# Side-chain substitutions in a minibinder against a Bet v I/major latex protein domain

The target was a Bet v I/Major latex protein domain-containing protein from Pentapetalae, and the binder was a helical miniprotein of 65 residues.

Target sequence: MGVFTYESEVTSSVPPAKMFKAAILDSDNLIPKIRPQDIKSVEILQGQGGPGTIKKIHFGEGRKFKSMTHRVDAIDKENFTFSYTVIDGDVLTSGIESISHELKVVASPDGGCIYKNTKKYHTKAGVEISEEHVKGGKEESLALFKAIEAYVLAHPDAY

Starting binder sequence: GKANYTEEEKEALEALNDLIAYYSARSGEETGRKLLEDLRSKRSAFENDKTTAQSVKIFIAIMMQ

Modelled complex:
Amino acid sequence: MGVFTYESEVTSSVPPAKMFKAAILDSDNLIPKIRPQDIKSVEILQGQGGPGTIKKIHFGEGRKFKSMTHRVDAIDKENFTFSYTVIDGDVLTSGIESISHELKVVASPDGGCIYKNTKKYHTKAGVEISEEHVKGGKEESLALFKAIEAYVLAHPDAY
Amino acid sequence: GKANYTEEEKEALEALNDLIAYYSARSGEETGRKLLEDLRSKRSAFENDKTTAQSVKIFIAIMMQ
């Protein structure tokens, strides 16, 4: 059994509280509205949003995979942190057993934020995750973040 | 590329070809274009025995997350 950790961060002029509300708390509604080609809908299978909530993410026609299932692990609205684990989906059919995500939004000196994501790939024995494996998905993740950012900037009263 | 792939190798190549076709239809987007470059490079590496079917499947799985 292996654990492979990859960290990323993106800066934004959006203040941390607004970014947390838009990109994390309201993302189930916002992302299908602004990027339906990526995420068609989010279905709550169990729970009401807190730890233990199970969500099924239905991908749009712009994505090849059909769905992915998340479990919410923790949420801290005071410190702008959120963690979840991918527990089902096509991503888990290649020796990856689960993928945990820890998200944190921190203030930056200019009034904006830094959006941090720590991913941990939990793998079967003998399976390794390298930088070459993770390189190919970074562009899609950044595009989604930029779409959320653009929406918030264009709608200053929304969050 | 070799003429006799194992079943796992056939699955990996088919997955690559499906994604390449998919993102070829989206070549007007910069992110789609970069993904397409990465997919074609990985297919070439696979066809030239420079990577394995398992590594290809892991690459695809993570890419589509």

The starting design lay with its third helix against a largely nonpolar site. Binder Ile58 and Phe59 rested on target His133, while Ile62 sat among target Ile96, Tyr121, Ile129, His133 and Val134. The binder's first helix met the target loop from Glu61 to Lys64, and its second lay against target Glu139 and Glu140.

All structures and binding effects here are computed estimates awaiting experimental confirmation. Each mutant was made from and compared with the current lead, the best design up to that point.

## Thr31→Asp and Ile62→Val

Binder Thr31 grazed target Glu140 and Ala143, and Ile62 filled the nonpolar pocket. After these substitutions, the predicted interaction was essentially undisturbed. Asp31 formed a salt bridge with target Arg35, while the shorter Val62 kept only target Tyr121. A gain and a loss may have canceled, and the starting design remained the lead.

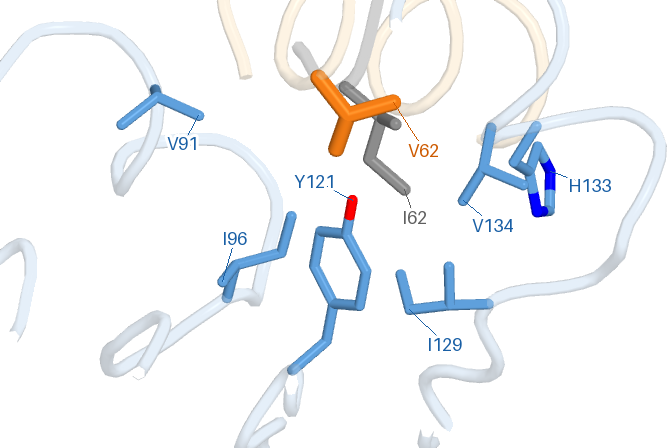
Ile62→Val near target Ile96, Tyr121 and His133, with the old side chain gray, the new one orange and target residues blue. In every panel, a dashed line is a polar contact in that particular model; the text goes by what most predictions agree on, which may be fewer bonds.

## Leu19→Gly and Ile58→Ser

Binder Leu19 lay against target Lys64, and Ile58 against target His133. The pair made the binder far worse at binding in the prediction, and no reliable placement emerged. Both substitutions removed nonpolar surface, and glycine tends to destabilize helices, so either could have been responsible.

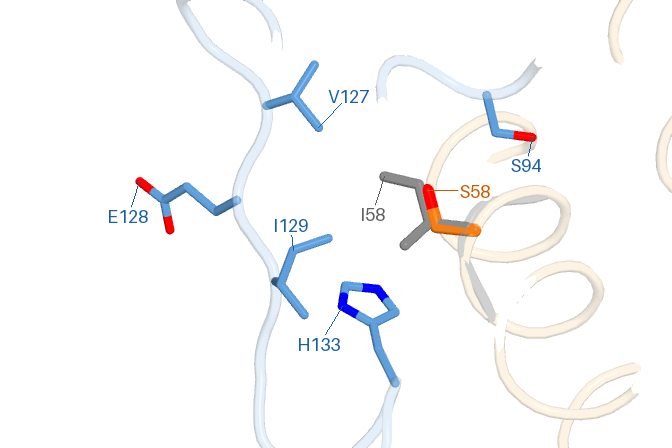
Ile58→Ser, laid onto the earlier design's pose, near target Ile129 and His133.

## Phe59→Thr

The ring of binder Phe59 leaned on target His133. On this prediction, threonine would make binding much weaker. The mutant had no dependable binding geometry, probably because a small, β-branched side chain could not replace the broad aromatic face offered to the histidine.

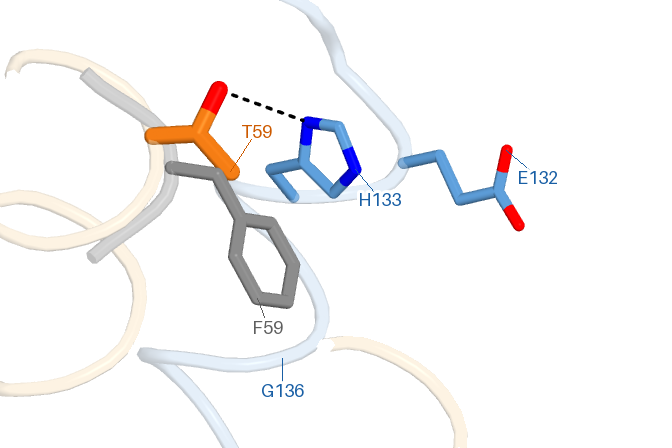
Phe59→Thr near target Glu132, His133 and Gly136.

## Tyr22→Glu and Phe59→Gln

Binder Tyr22 covered target Gly62, Arg63 and Lys64 and hydrogen-bonded to the backbone of that loop, while Phe59 met target His133. With both replaced, the modelled binder appeared to bind far less tightly, and its position was uncertain. The loss of Phe59 might have sufficed, leaving the effect of Glu22 unknown.

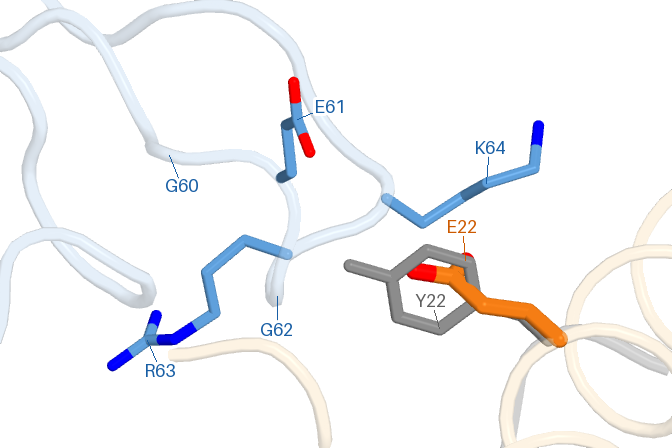
Tyr22→Glu, laid onto the earlier design's pose, beside target Gly62, Arg63 and Lys64.

## Tyr22→Arg and Ile58→Leu

This mutant changed the binder's tyrosine on the target loop and its isoleucine on target His133. Predicted binding was far worse than that of the current lead, with no credible docked arrangement. Arginine may have been repelled by target Arg63 and Lys64, or leucine's different branching may have fitted poorly.

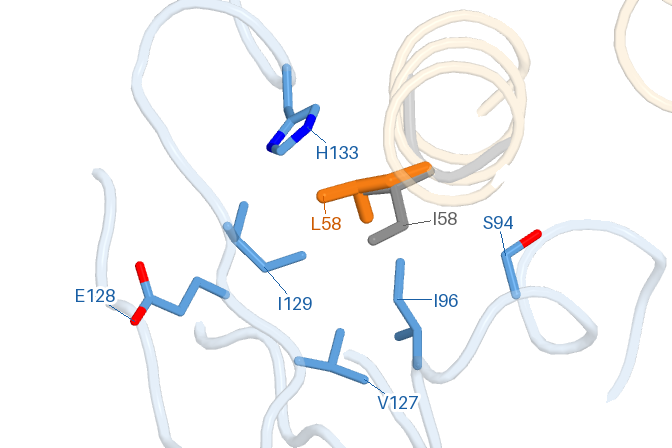
Ile58→Leu, laid onto the earlier design's pose, near target Ile96, Ile129 and His133.

## Ala61→Ser

Binder Ala61 touched target Val91. The substitution left the computed interaction about as it was. Ser61 kept that contact and hydrogen-bonded to target Ser94, a gain perhaps offset by the cost of stripping water from the hydroxyl. The starting design was retained.

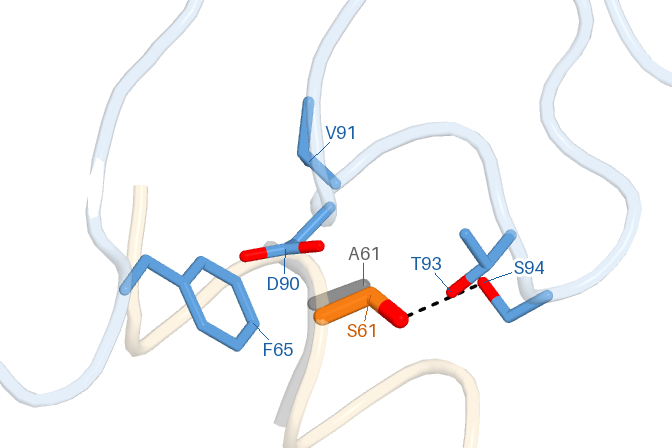
Ala61→Ser near target Val91 and Ser94.

## Lys42→Trp and Gln65→Val

Binder Lys42 had no persistent target contact, and the terminal Gln65 touched target Val91. Together, the substitutions were predicted to make the binder bind better, and this mutant became the current lead.

Trp42 settled against target Glu132 and His133. Val65 nestled among target Met68, Val91 and Ile99, with its backbone hydrogen-bonded to target His101 and Lys119. Elsewhere, binder Tyr23 gained hydrogen bonds to target Arg63 and Glu140, while Tyr22 lost its bonds to the loop backbone. Added nonpolar burial was a plausible cause, although this mutant could not apportion the credit.

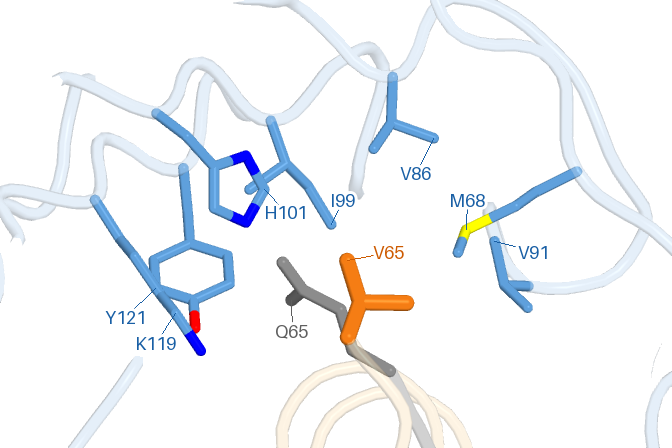
Gln65→Val among target Met68, Val91, Ile99, His101 and Lys119.

## Ile58→Phe

In the new lead, binder Ile58 touched target Ile96 and His133. Phenylalanine was expected to make binding much weaker, and the mutant could not be placed with confidence. Since the side chain remained nonpolar, the likely problem was a ring too bulky for the space.

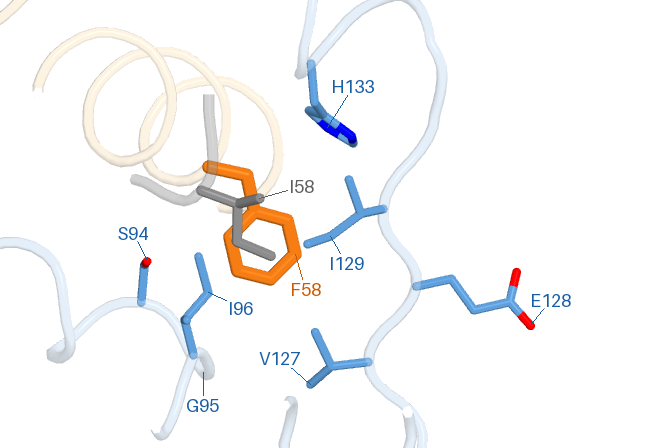
Ile58→Phe near target Ile96, Ile129 and His133.

## Gln54→Tyr and Ile58→Gln

Binder Gln54 brushed target Ser94, Gly95 and Val127, and Ile58 lay on target Ile96 and His133. With these substitutions, the binder appeared to bind far less tightly in the model and found no well-defined position. A polar amide probably suited the Ile58 site poorly, though Tyr54 could also have contributed.

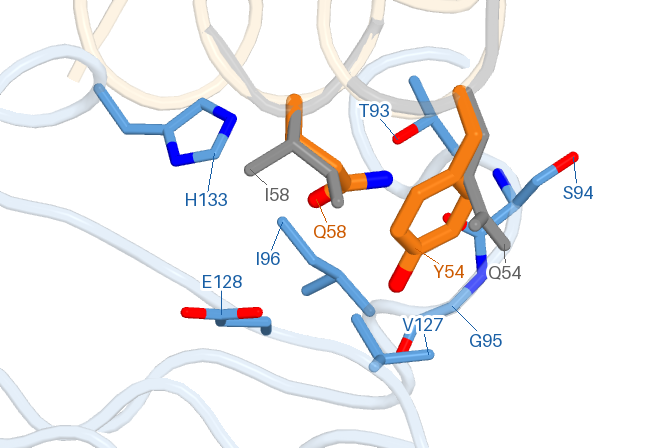
Gln54→Tyr and Ile58→Gln, laid onto the earlier design's pose, near target Ser94, Ile96 and His133.

## Leu19→Ile

Binder Leu19 by now only skimmed target Lys64. Predicted binding after the substitution was on par with that of the current lead, which was kept. Ile19 lightly touched target Arg63, and binder Tyr23 lost its hydrogen bond to that arginine. The position seemed peripheral enough to accept either isomer.

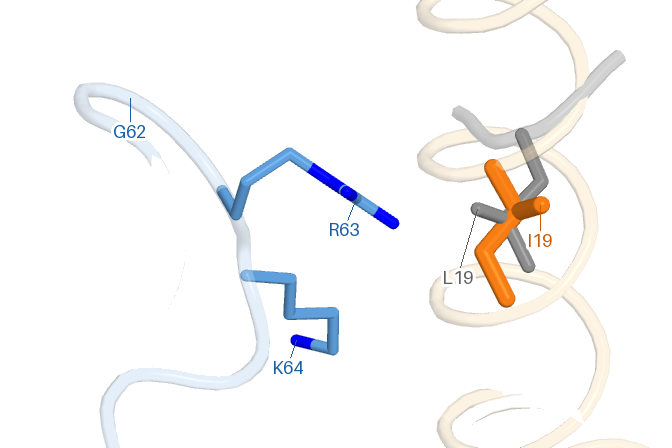
Leu19→Ile near target Gly62, Arg63 and Lys64.

## Lys57→Gln

Binder Lys57 rested against target Thr93. Removing its charge left the modelled interaction largely undisturbed, and the lead did not change. Gln57 made only glancing contact with target Ser94. The lysine had formed no salt bridge to the target, which may explain why it was dispensable.

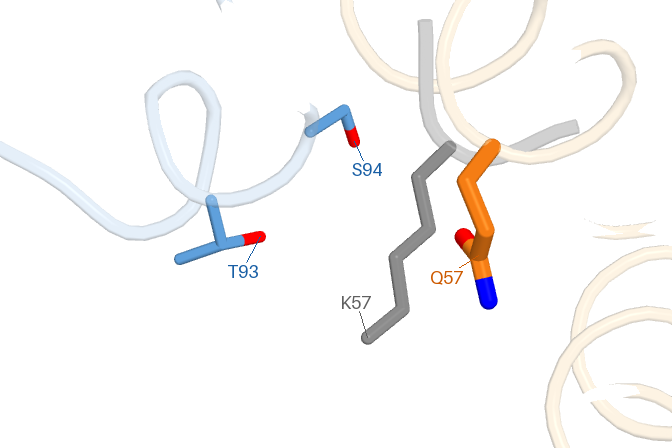
Lys57→Gln near target Thr93 and Ser94.

## Ile62→Met

Binder Ile62 contacted target Tyr121, Ile129, His133 and Val134. Methionine made the binder bind about as well in the prediction and was not adopted. Met62 kept these partners except Ile129, suggesting that the pocket could accommodate a flexible nonpolar chain.

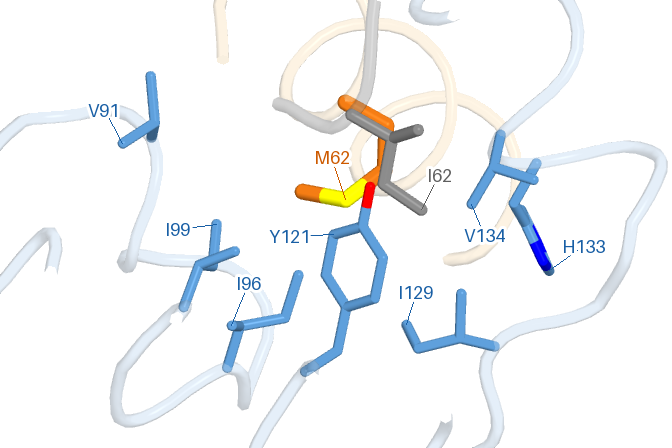
Ile62→Met among target Tyr121, Ile129, His133 and Val134.

## Ala3→Ser

Binder Ala3, in the amino-terminal loop, had no lasting contact with the target. On this prediction, serine would make binding stronger, and the mutant became the current lead. Ser3 also stayed clear of the target, although binder Gln54 gained a hydrogen bond to the backbone of target Ser94 and Ile58 gained contact with the same residue. The contacts did not explain how so remote a substitution helped.

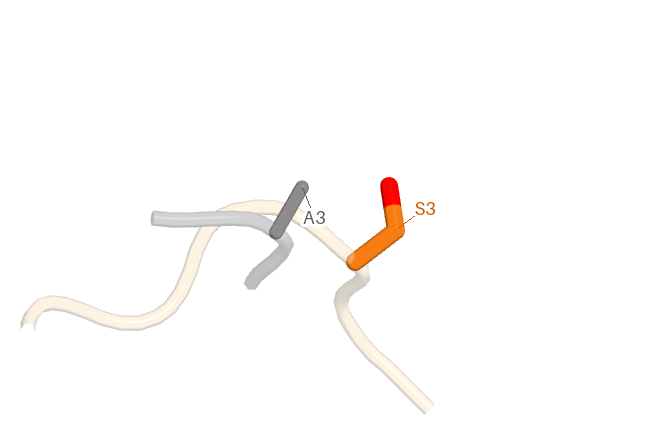
Ala3→Ser, with no target residue close enough to be drawn.

## Ile62→Leu

Binder Ile62 sat among target Ile96, Tyr121, Ile129, His133 and Val134. With leucine, the binder appeared to bind more tightly in the model, and this mutant took over as lead.

Leu62 kept these partners except Val134. Hydrogen bonds formed from binder Tyr22 to target Arg63 and from the Val65 backbone to target Lys119, while binder Asp38 lost contact with target Lys135 and Gly136. Leucine's shape may have seated the helix better, since the gain came without any new partner in the pocket.

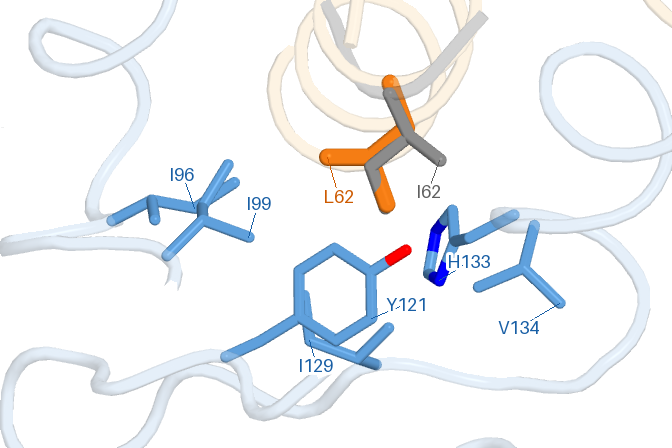
Ile62→Leu among target Ile96, Tyr121, Ile129 and His133.

## Met64→Lys

Binder Met64 lay against the target's Phe59, Arg63 and Phe65. Predicted binding after the substitution was far worse than that of the current lead, and no trustworthy complex emerged. Lysine probably put a charge against aromatic rings and close to the like-charged arginine.

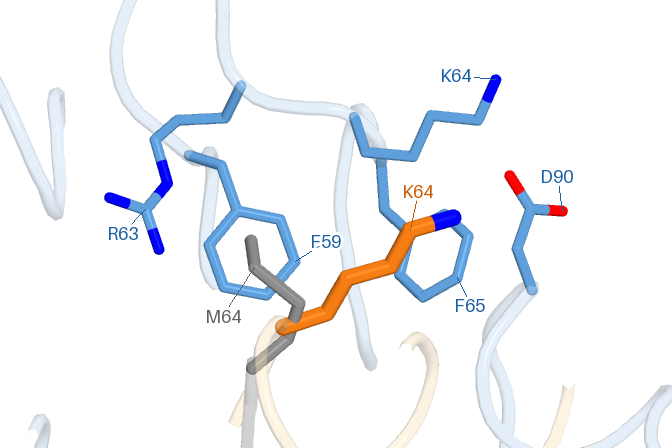
Met64→Lys, laid onto the earlier design's pose, near target Phe59, Arg63 and Phe65.

## Val65→Gln

Binder Val65 touched target Met68, Val91 and Ile99, and its backbone hydrogen-bonded to target Lys119. Restoring glutamine severely undermined the predicted interaction. Gln65 made only faint contacts, and the binder shifted, losing the salt bridge from its Asp18 to target Lys64 and the bonds from its Tyr22 and Tyr23 to target Arg63. This single reversion suggested that valine anchored the terminus and had contributed to the earlier gain alongside Trp42.

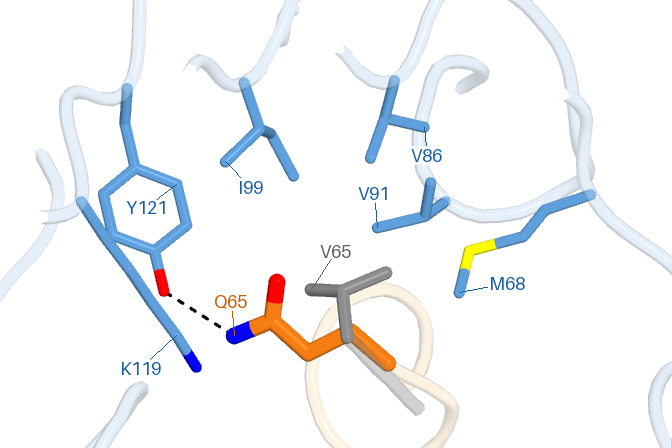
Val65→Gln near target Met68, Val91, Ile99 and Lys119.

## Tyr22→Phe and Val65→Gln

Binder Tyr22 lay on target Gly62 and Arg63 and hydrogen-bonded to Arg63 and the backbone of target Gln37, while Val65 occupied its nonpolar patch. The pair was computed to make the binder bind far worse. Phe22 still covered the loop but made no hydrogen bonds, and Gln65 kept only target Val91. The Asp18 salt bridge and the Tyr23 hydrogen bonds also disappeared. Because Gln65 alone had been so costly, the value of the tyrosine hydroxyl remained unresolved.

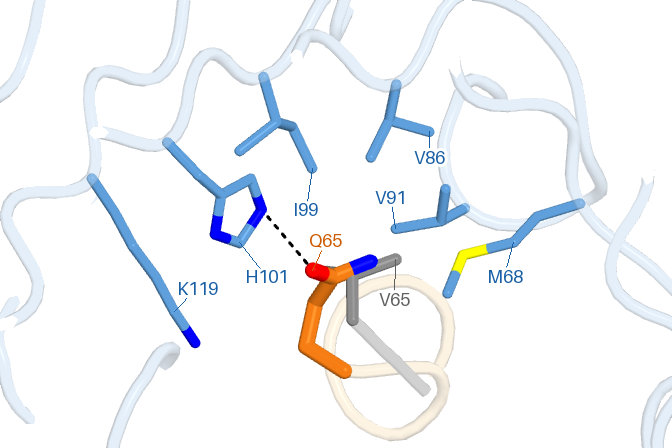
Val65→Gln near target Met68, Val91, Ile99 and His101.

## Arg40→Lys and Leu62→Ile

Binder Arg40 had no stable target contact, and Leu62 touched target Ile96, Tyr121, Ile129 and His133. These substitutions were expected to make binding weaker. Lys40 stayed off the target, and Ile62 regained target Val134, but the Tyr22 and Val65 hydrogen bonds that had accompanied leucine were lost. This agreed with a preference for leucine, although an effect of Lys40 could not be excluded.

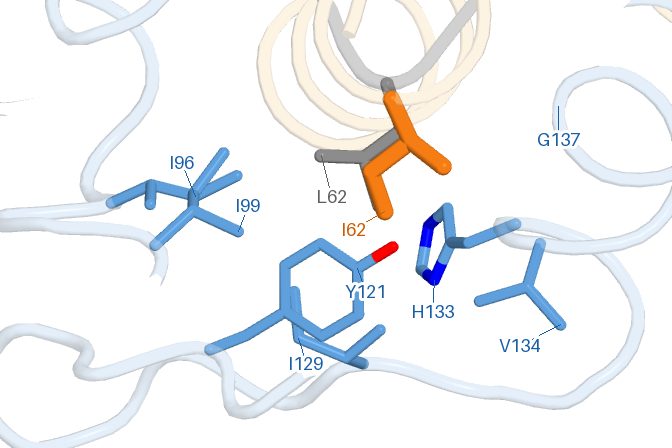
Leu62→Ile among target Ile96, Tyr121, His133 and Val134.

## The final design

The best design carried Ala3→Ser, Lys42→Trp, Ile62→Leu and Gln65→Val. It was predicted to bind far better than the starting design, through a confidently modelled interface.

Final binder sequence: GKSNYTEEEKEALEALNDLIAYYSARSGEETGRKLLEDLRSWRSAFENDKTTAQSVKIFIALMMV

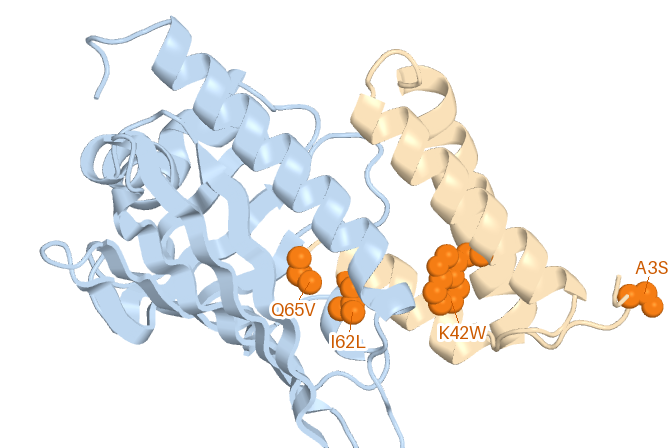
The whole final complex, with the target pale blue, the binder pale orange and side chains that differ from the start as orange spheres.

## What the target asks of a binder

The predictions favor a closely fitted nonpolar face on the binder's third helix and terminus. Ile58 and Phe59 should be kept against target His133. Position 62 accepts several nonpolar side chains, with leucine best suited to the pocket around target Ile96, Tyr121 and Ile129. Position 64 favors methionine against target Phe59 and Phe65, and position 65 favors valine against target Met68, Val91 and Ile99.

Around this core, the favored design places Trp42 on target Glu132 and His133, Tyr22 and Tyr23 at target Arg63, and Asp18 opposite target Lys64, although none was tested alone. Ser3 is favored for unclear reasons, and positions 19, 57 and 61 tolerate conservative substitutions.

The changes to avoid are a bulky ring at position 58, a small polar residue at 59, a positive charge at 64 and glutamine at 65. Other replacements of Ile58 or Tyr22 also warrant caution, as every double mutant containing one was predicted to bind far worse.